# Mutating a minibinder against a cyanobacterial nucleotidyl transferase domain

The target is a polymerase nucleotidyl transferase domain-containing protein from Cyanobacteriota.

Target sequence: MLRWPEPHQVLRQVETWAAEQAARVPSLERVAVFGSYGRGQAGVGSDLDLLLIDAHASGSQQERLLLWPLERLPLSCDALVLTPAEHSALLAEGSRFAGELRRDVRWVWPRRS

Starting 64-residue minibinder: MQAFFASLYLRFPGNPRARRLVEEYKDMFYERLPRIGDFEGRRRFRRRMKRRLRRALAAVAASQ

This is the structural model for those sequences.
């Protein structure tokens, strides 16, 4: 029987992972979850959706993802890696994807306190 | 899978056919995913959907 991790444990692991990546790649500015984890609706079988804001991101999404070891996270994970300018431009679109990001993003790193 | 669909959507600025195709696959995926009850079935479905959409988008890009 597979044991599915509790959502808050997953979020803590994402935060820890993000801190490790920021130490390695100083241009990383922020990390969020979205999708079901961002909405607070994650359950058994949910995958992770990450948004990484990296000031120096360049190239295709596939090329950007080579920098980030998503396999160290406890669940299947997809990520979107944007510069701050790209993030602002995406949020300014009237697209369905922009609306979903505005609604669902939950920033997990850096810590607010 | 949300970040996967978003990344492909953003690859095609100014290409409404490619963007609509991504939206159609996303809708089909999230309509069908809850009907798959087992973990391995869901993993295979995610993998198959990623492969199919990448192939469909490559075909659209080649015809542009």
């Amino acid at each position: 029987m597979l044991r599915w991790p509790e959502p808050h444990q997953v979020l803590r692991q994402v935060e820890t992972w993000a801190a490790e990546q920021a130490a390695r790649v100083p241009s990383l500015e922020r990390v969020a979850v979205f999708g079901s984890y961002g909405r607070g609706q994650a359950g058994v079988g949910s995958d992770l959706d990450l948004l990484l804001i990296d000031a120096h991101a360049s190239g295709s999404q596939q090329e950007r993802l080579l920098l980030w070891p998503l396999e160290r996270l406890p669940l299947s994970c997809d990520a979107l890696v944007l510069t701050p300018a790209e993030h602002s431009a995406l949020l300014a679109e009237g697209s369905r994807f922009a609306g979903e990001l505005r609604r669902d993003v939950r920033w997990v790193w850096p810590r607010r306190s | 899978m949300q970040a996967f669909f978003a990344s492909l959507y953003l690859r095609f600025p100014g290409n409404p056919r490619a963007r609509r195709l991504v939206e159609e696959y996303k809708d089909m995926f999230y309509e069908r995913l809850p009907r798959i009850g087992d973990f391995e079935g869901r993993r295979r479905f995610r993998r198959r959907m990623k492969r199919r959409l990448r192939r469909a988008l490559a075909a659209v890009a080649a015809s542009q």

The site includes an acidic cluster (target Asp47, Asp49 and Asp78), a hydrophobic patch (Phe34, Leu80, Leu90 and Phe97) and loops bearing Trp4, Val44, Gly45 and Ser76. The binder's N-terminal backbone hydrogen-bonds to the aspartates, helices 1 and 2 meet the patch, and helix 3 reaches the loops and the acidic cluster. All structures and binding effects here are computed, with none measured.

## Trial 1: Gln2→Arg + Phe5→Leu

Problem: How does Gln2→Arg + Phe5→Leu, in helix 1, compare with the start?

Solution: It ranks higher and becomes the running best. Arg2 keeps glutamine's backbone hydrogen bond to target Asp49 and adds a salt bridge to Glu100, despite lying near positive Arg39. Leu5 retains contact with target Phe97, and binder Glu23 gains a salt bridge to target Arg96. The new charge pairs may help, but neither mutation can be credited alone.

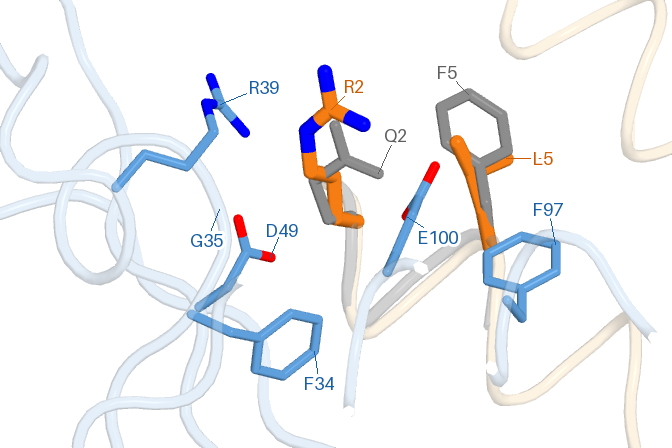
Gln2→Arg + Phe5→Leu near target Arg39, Asp49, Phe97 and Glu100, with old side chains gray, new ones orange and target residues blue. In every panel, a dashed line is a polar contact in that particular model; the text follows the consensus of the predictions, so the two can differ.

## Trial 2: Tyr9→Trp

Problem: What does Tyr9→Trp do in helix 1?

Solution: It scores far below the running best. Tryptophan keeps tyrosine's contacts with target Ser95 and Phe97 and adds Glu93. However, binder Leu10 leaves target Leu80 and Leu90, and binder Arg19 loses its salt bridge to Glu93. The larger ring may displace its neighbors in this particular design.

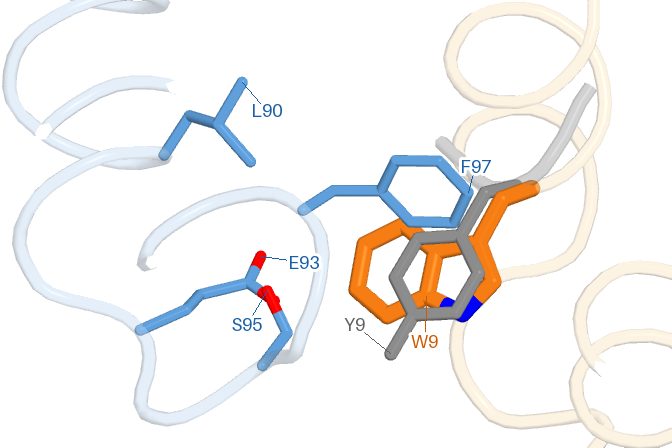
Tyr9→Trp beside target Leu90, Glu93, Ser95 and Phe97.

## Trial 3: Lys26→Met

Problem: How does Lys26→Met fare in helix 2?

Solution: It ranks about level with the running best and is not kept. Methionine still touches target Phe97, but lysine's salt bridge to Glu100 disappears, as does that between binder Glu23 and target Arg96. These pairs seem to contribute little net benefit.

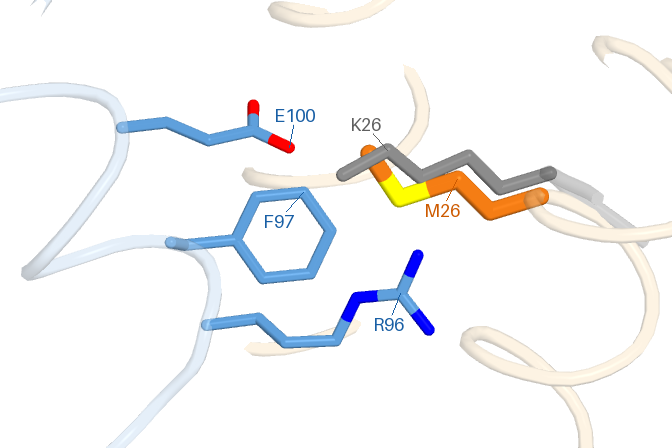
Lys26→Met with target Arg96, Phe97 and Glu100.

## Trial 4: Leu5→Phe + Ala6→Met

Problem: What follows from Leu5→Phe + Ala6→Met in helix 1?

Solution: The variant is predicted to bind much more weakly. Position 5 still meets target Phe97, and Met6 reaches Phe34, Leu80, Phe97 and Leu101, but binder Val22 loses Phe97. Methionine may crowd a space suited to alanine, although the reversion at position 5 could share the blame.

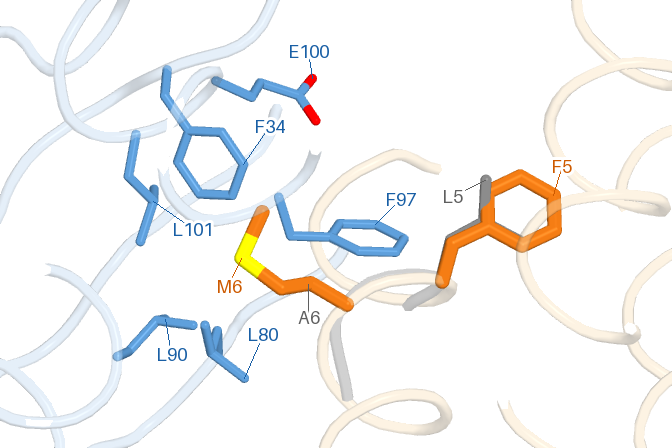
Leu5→Phe + Ala6→Met among target Phe34, Leu80, Phe97 and Leu101.

## Trial 5: Arg2→His + Leu5→Ile

Problem: Where does Arg2→His + Leu5→Ile rank?

Solution: It ranks far lower than the running best. His2 keeps the backbone bond to target Asp49 and lies against Phe34 and Gly35, but lacks arginine's salt bridge to Glu100. Ile5 loses leucine's hold on target Phe97. Either loss could matter.

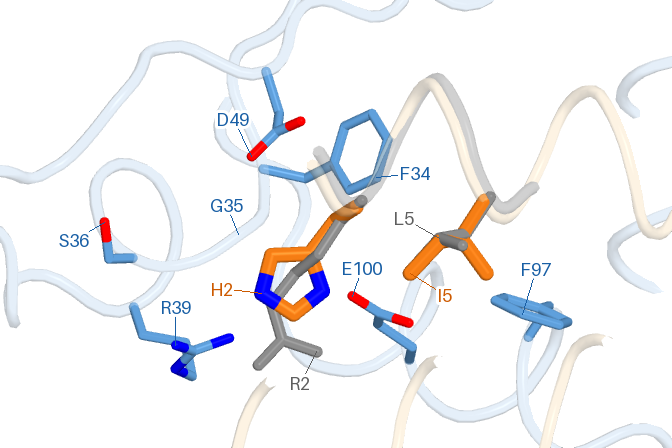
Arg2→His + Leu5→Ile near target Phe34, Gly35, Asp49, Phe97 and Glu100.

## Trial 6: Leu10→Ala + Glu23→Asn

Problem: What happens with Leu10→Ala + Glu23→Asn, in helices 1 and 2?

Solution: The pair scores far below the running best and cannot be placed reliably on the target. Leu10 had covered target Leu80 and Leu90, while Glu23 paired with target Arg96. Removing hydrophobic bulk is a plausible cause, but this trial does not isolate it.

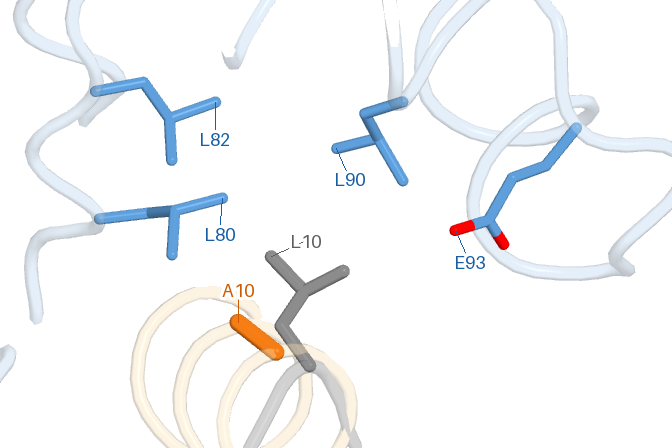
Leu10→Ala, laid onto the earlier design's pose, near target Leu80, Leu82 and Leu90.

## Trial 7: Phe39→Pro

Problem: How does Phe39→Pro fare in helix 3?

Solution: It is predicted to bind more tightly and is carried forward. Phenylalanine touched target Trp4, whereas proline also meets Val44 and Gly45. Proline often disrupts helices, but here its compact ring may fit closer to the target loop.

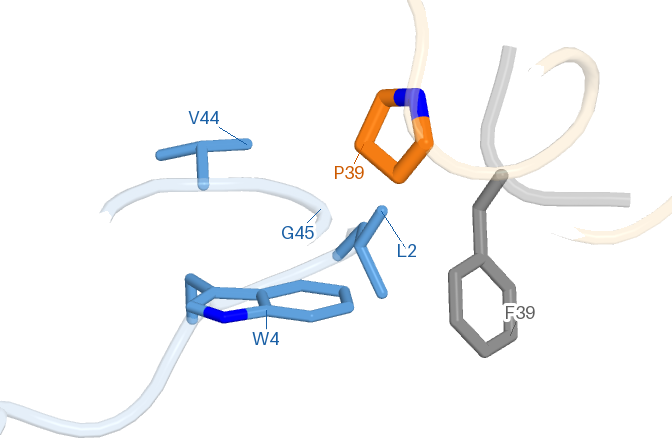
Phe39→Pro beside target Trp4, Val44 and Gly45.

## Trial 8: Phe4→Tyr

Problem: What does Phe4→Tyr change in helix 1?

Solution: It scores about the same, so Phe4 stays. Either ring rests against target Asp78, and the hydroxyl finds no evident partner. Binder Glu23 loses its salt bridge to target Arg96 without apparent cost.

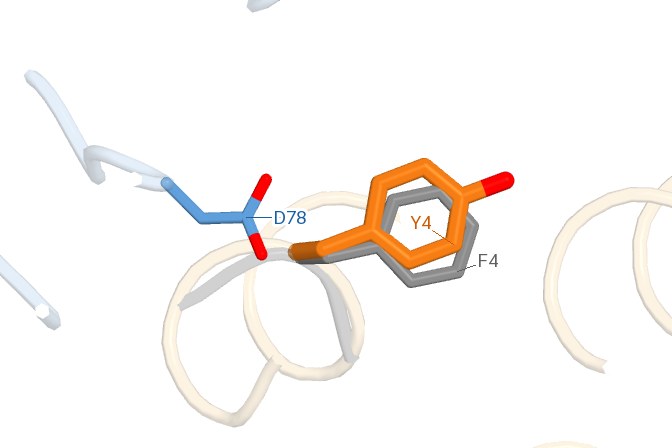
Phe4→Tyr next to target Asp78.

## Trial 9: Leu5→Arg

Problem: What is the effect of Leu5→Arg?

Solution: This is expected to be a much weaker binder. Arginine gives up leucine's contact with target Phe97, and binder Tyr9, Leu10 and Arg19 lose target Ser95, Leu90 and Glu93, respectively. A charge at this hydrophobic position may unsettle the surrounding interface.

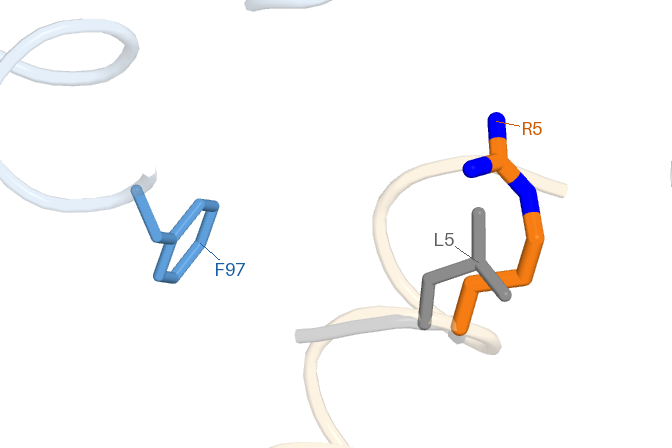
Leu5→Arg with target Phe97.

## Trial 10: Ala6→Gln

Problem: Where does Ala6→Gln rank?

Solution: It ranks far lower, with no dependable binding arrangement. Alanine sat against target Leu80 and Phe97. Glutamine is longer and polar, so it probably fits poorly in that tight hydrophobic space.

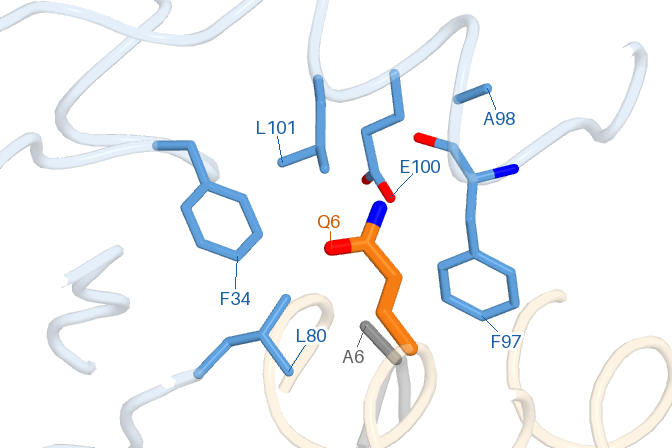
Ala6→Gln, overlaid on the earlier pose, among target Phe34, Leu80, Phe97 and Leu101.

## Trial 11: Met1→Ile

Problem: What does Met1→Ile do at the binder's N-terminus?

Solution: It scores far below the running best. Both residues hydrogen-bond through the backbone to target Asp47, Asp49 and Asp78, so the contacts do not explain the drop.

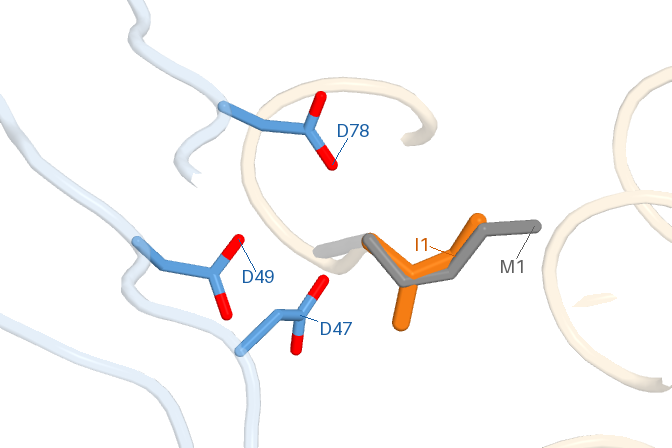
Met1→Ile beside target Asp47, Asp49 and Asp78.

## Trial 12: Phe4→His + Ala6→Phe

Problem: How does Phe4→His + Ala6→Phe compare with the running best?

Solution: It is predicted to bind far more weakly. His4 only grazes target Asp78, while Phe6 extends beyond alanine's contacts to target Phe34, Leu90 and Leu101. Binder Tyr9 gains hydrogen bonds, but Pro39 and Arg46 lose packing against target Trp4 and Asp47, respectively. Bulk at position 6 may shift the binder, though histidine could also contribute.

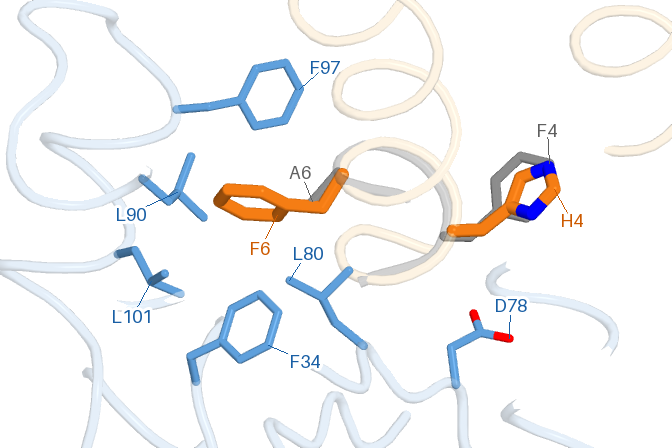
Phe4→His + Ala6→Phe with target Phe34, Asp78, Leu80 and Phe97.

## Trial 13: Tyr9→Leu

Problem: What follows from Tyr9→Leu?

Solution: The variant ranks far lower, and its placement is uncertain. Tyrosine lay against target Ser95 and Phe97, a surface that may need a broad aromatic ring.

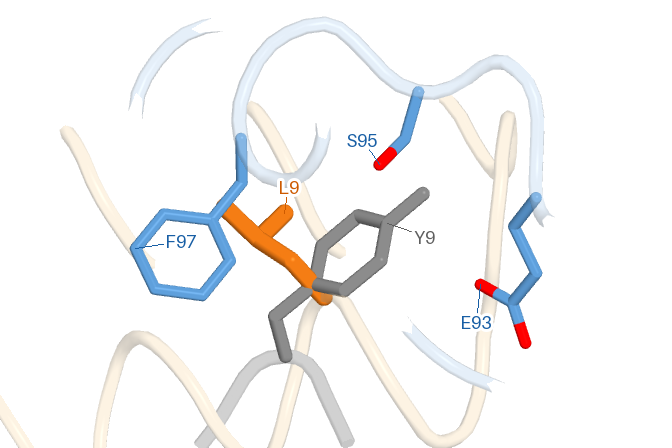
Tyr9→Leu near target Glu93, Ser95 and Phe97.

## Trial 14: Met1→Arg + Arg43→Leu

Problem: What happens with Met1→Arg + Arg43→Leu, at the N-terminus and in helix 3?

Solution: The pair scores far below the running best and yields no trustworthy pose. Met1 had engaged the target's aspartates through its backbone, while Arg43 only brushed target Ser76. The cause is unresolved, although trial 11 suggests that position 1 is sensitive.

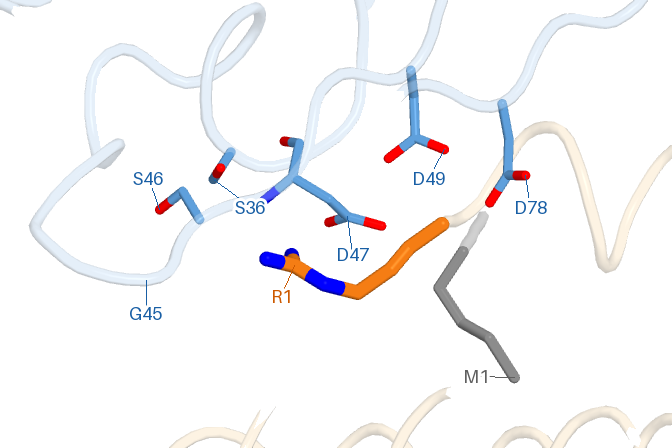
Met1→Arg, superimposed on the earlier pose, near target Asp47, Asp49 and Asp78.

## Trial 15: Arg43→Glu

Problem: What is the effect of Arg43→Glu?

Solution: It is expected to be a stronger binder and becomes the running best. Glutamate turns a glancing contact with target Ser76 into a hydrogen bond. Its shorter side chain, ending in a good acceptor, may better suit that serine.

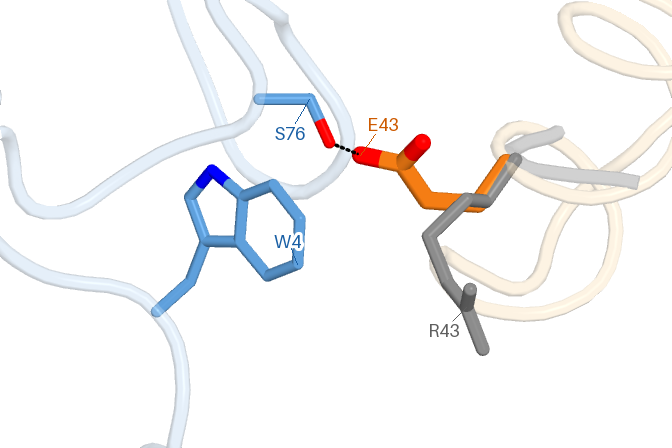
Arg43→Glu with target Trp4 and Ser76.

## Trial 16: Pro39→Gln

Problem: Where does Pro39→Gln rank?

Solution: It ranks lower, so proline stays. Glutamine keeps target Trp4 but loses Val44 and Gly45, supporting the idea that proline's advantage comes from those loop contacts.

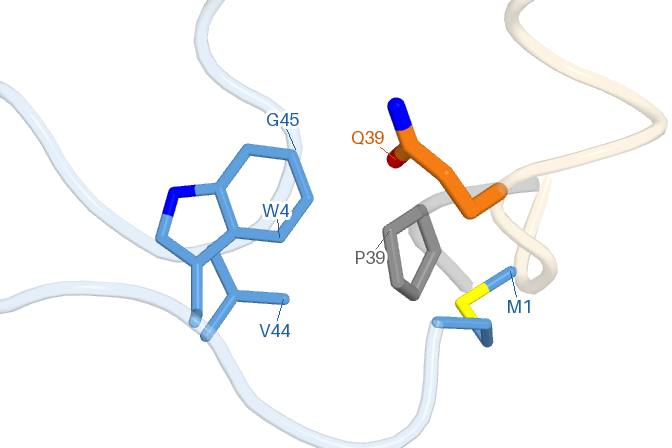
Pro39→Gln beside target Trp4, Val44 and Gly45.

## Trial 17: Leu8→Met + Lys26→Met

Problem: How does Leu8→Met + Lys26→Met fare, in helices 1 and 2?

Solution: It scores roughly level and is not adopted. Neither residue at position 8 engages the target consistently. Met26 again keeps target Phe97 without the Glu100 salt bridge, suggesting that lysine's charge is dispensable.

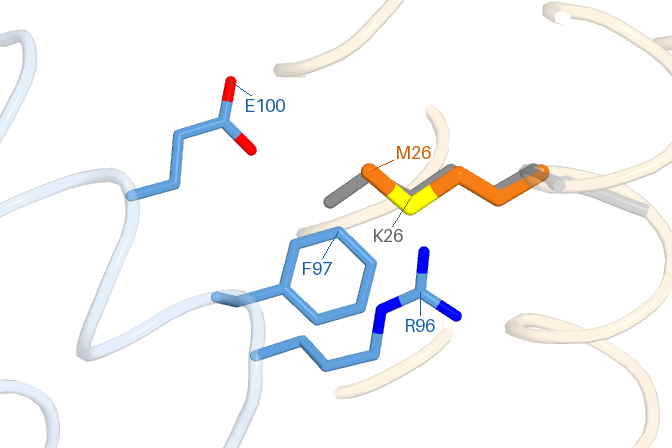
Lys26→Met near target Arg96, Phe97 and Glu100.

## Trial 18: Tyr9→Trp + Ala59→Glu

Problem: What does Tyr9→Trp + Ala59→Glu do, in helices 1 and 3?

Solution: It ranks about the same, leaving the running best unchanged. Trp9 again adds target Glu93 to Ser95 and Phe97, this time without losses elsewhere, and position 59 stays off the interface. The contrast with trial 2 could reflect Glu59 or the Pro39 and Glu43 acquired since.

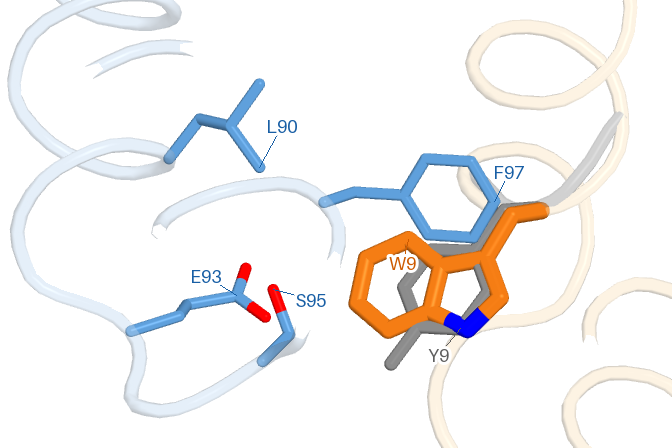
Tyr9→Trp with target Leu90, Glu93, Ser95 and Phe97.

## Trial 19: Leu5→Val

Problem: How does Leu5→Val compare with the running best?

Solution: It is predicted to bind much more weakly. Target Phe97 loses contact with binder positions 5, 22 and 26, and target Leu90 loses binder Leu10. Valine, like isoleucine, branches next to the backbone, which may limit its reach and suit the helix less well.

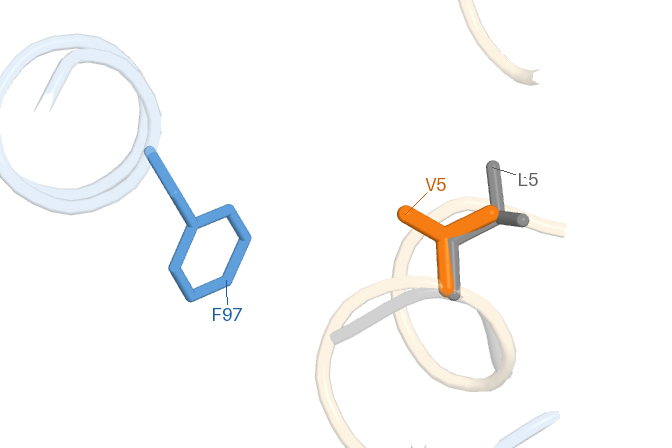
Leu5→Val next to target Phe97.

## The final design: Gln2→Arg + Phe5→Leu + Phe39→Pro + Arg43→Glu

The overall best design, from trial 15, ranks far higher than the start and has a confidently predicted interface.

Final sequence: MRAFLASLYLRFPGNPRARRLVEEYKDMFYERLPRIGDPEGRERFRRRMKRRLRRALAAVAASQ

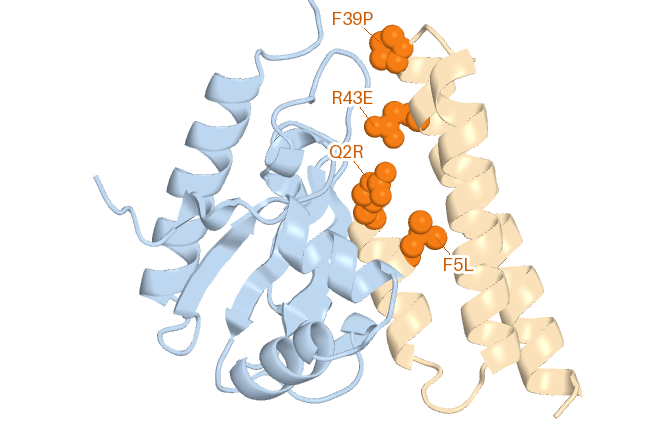
The final complex, with the target pale blue, the binder pale orange and side chains that differ from the start as orange spheres.

## What this target wants from a binder

At the target's acidic cluster, the predictions favor backbone hydrogen bonds from binder positions 1 to 3, with methionine first. Binder Arg46 and Lys50 add salt bridges there, though neither was varied. Arg2 pairs with target Glu100, but its benefit was never isolated.

Around target Phe97, Leu80 and Leu90, they favor leucine at binder position 5, small alanine at 6, an aromatic ring at 9 (most reliably tyrosine) and probably leucine at 10. In helix 3, they favor compact Pro39 against target Trp4, Val44 and Gly45, and Glu43 as a hydrogen-bond partner for target Ser76. Tyrosine at binder position 4 and methionine at 8 or 26 appear tolerated.

The predictions argue against charged or β-branched residues at binder position 5, larger side chains at 6, leucine at 9 and replacing Met1. Extra contacts from a bulky side chain are a poor guide when the rest of the interface gives way to make room.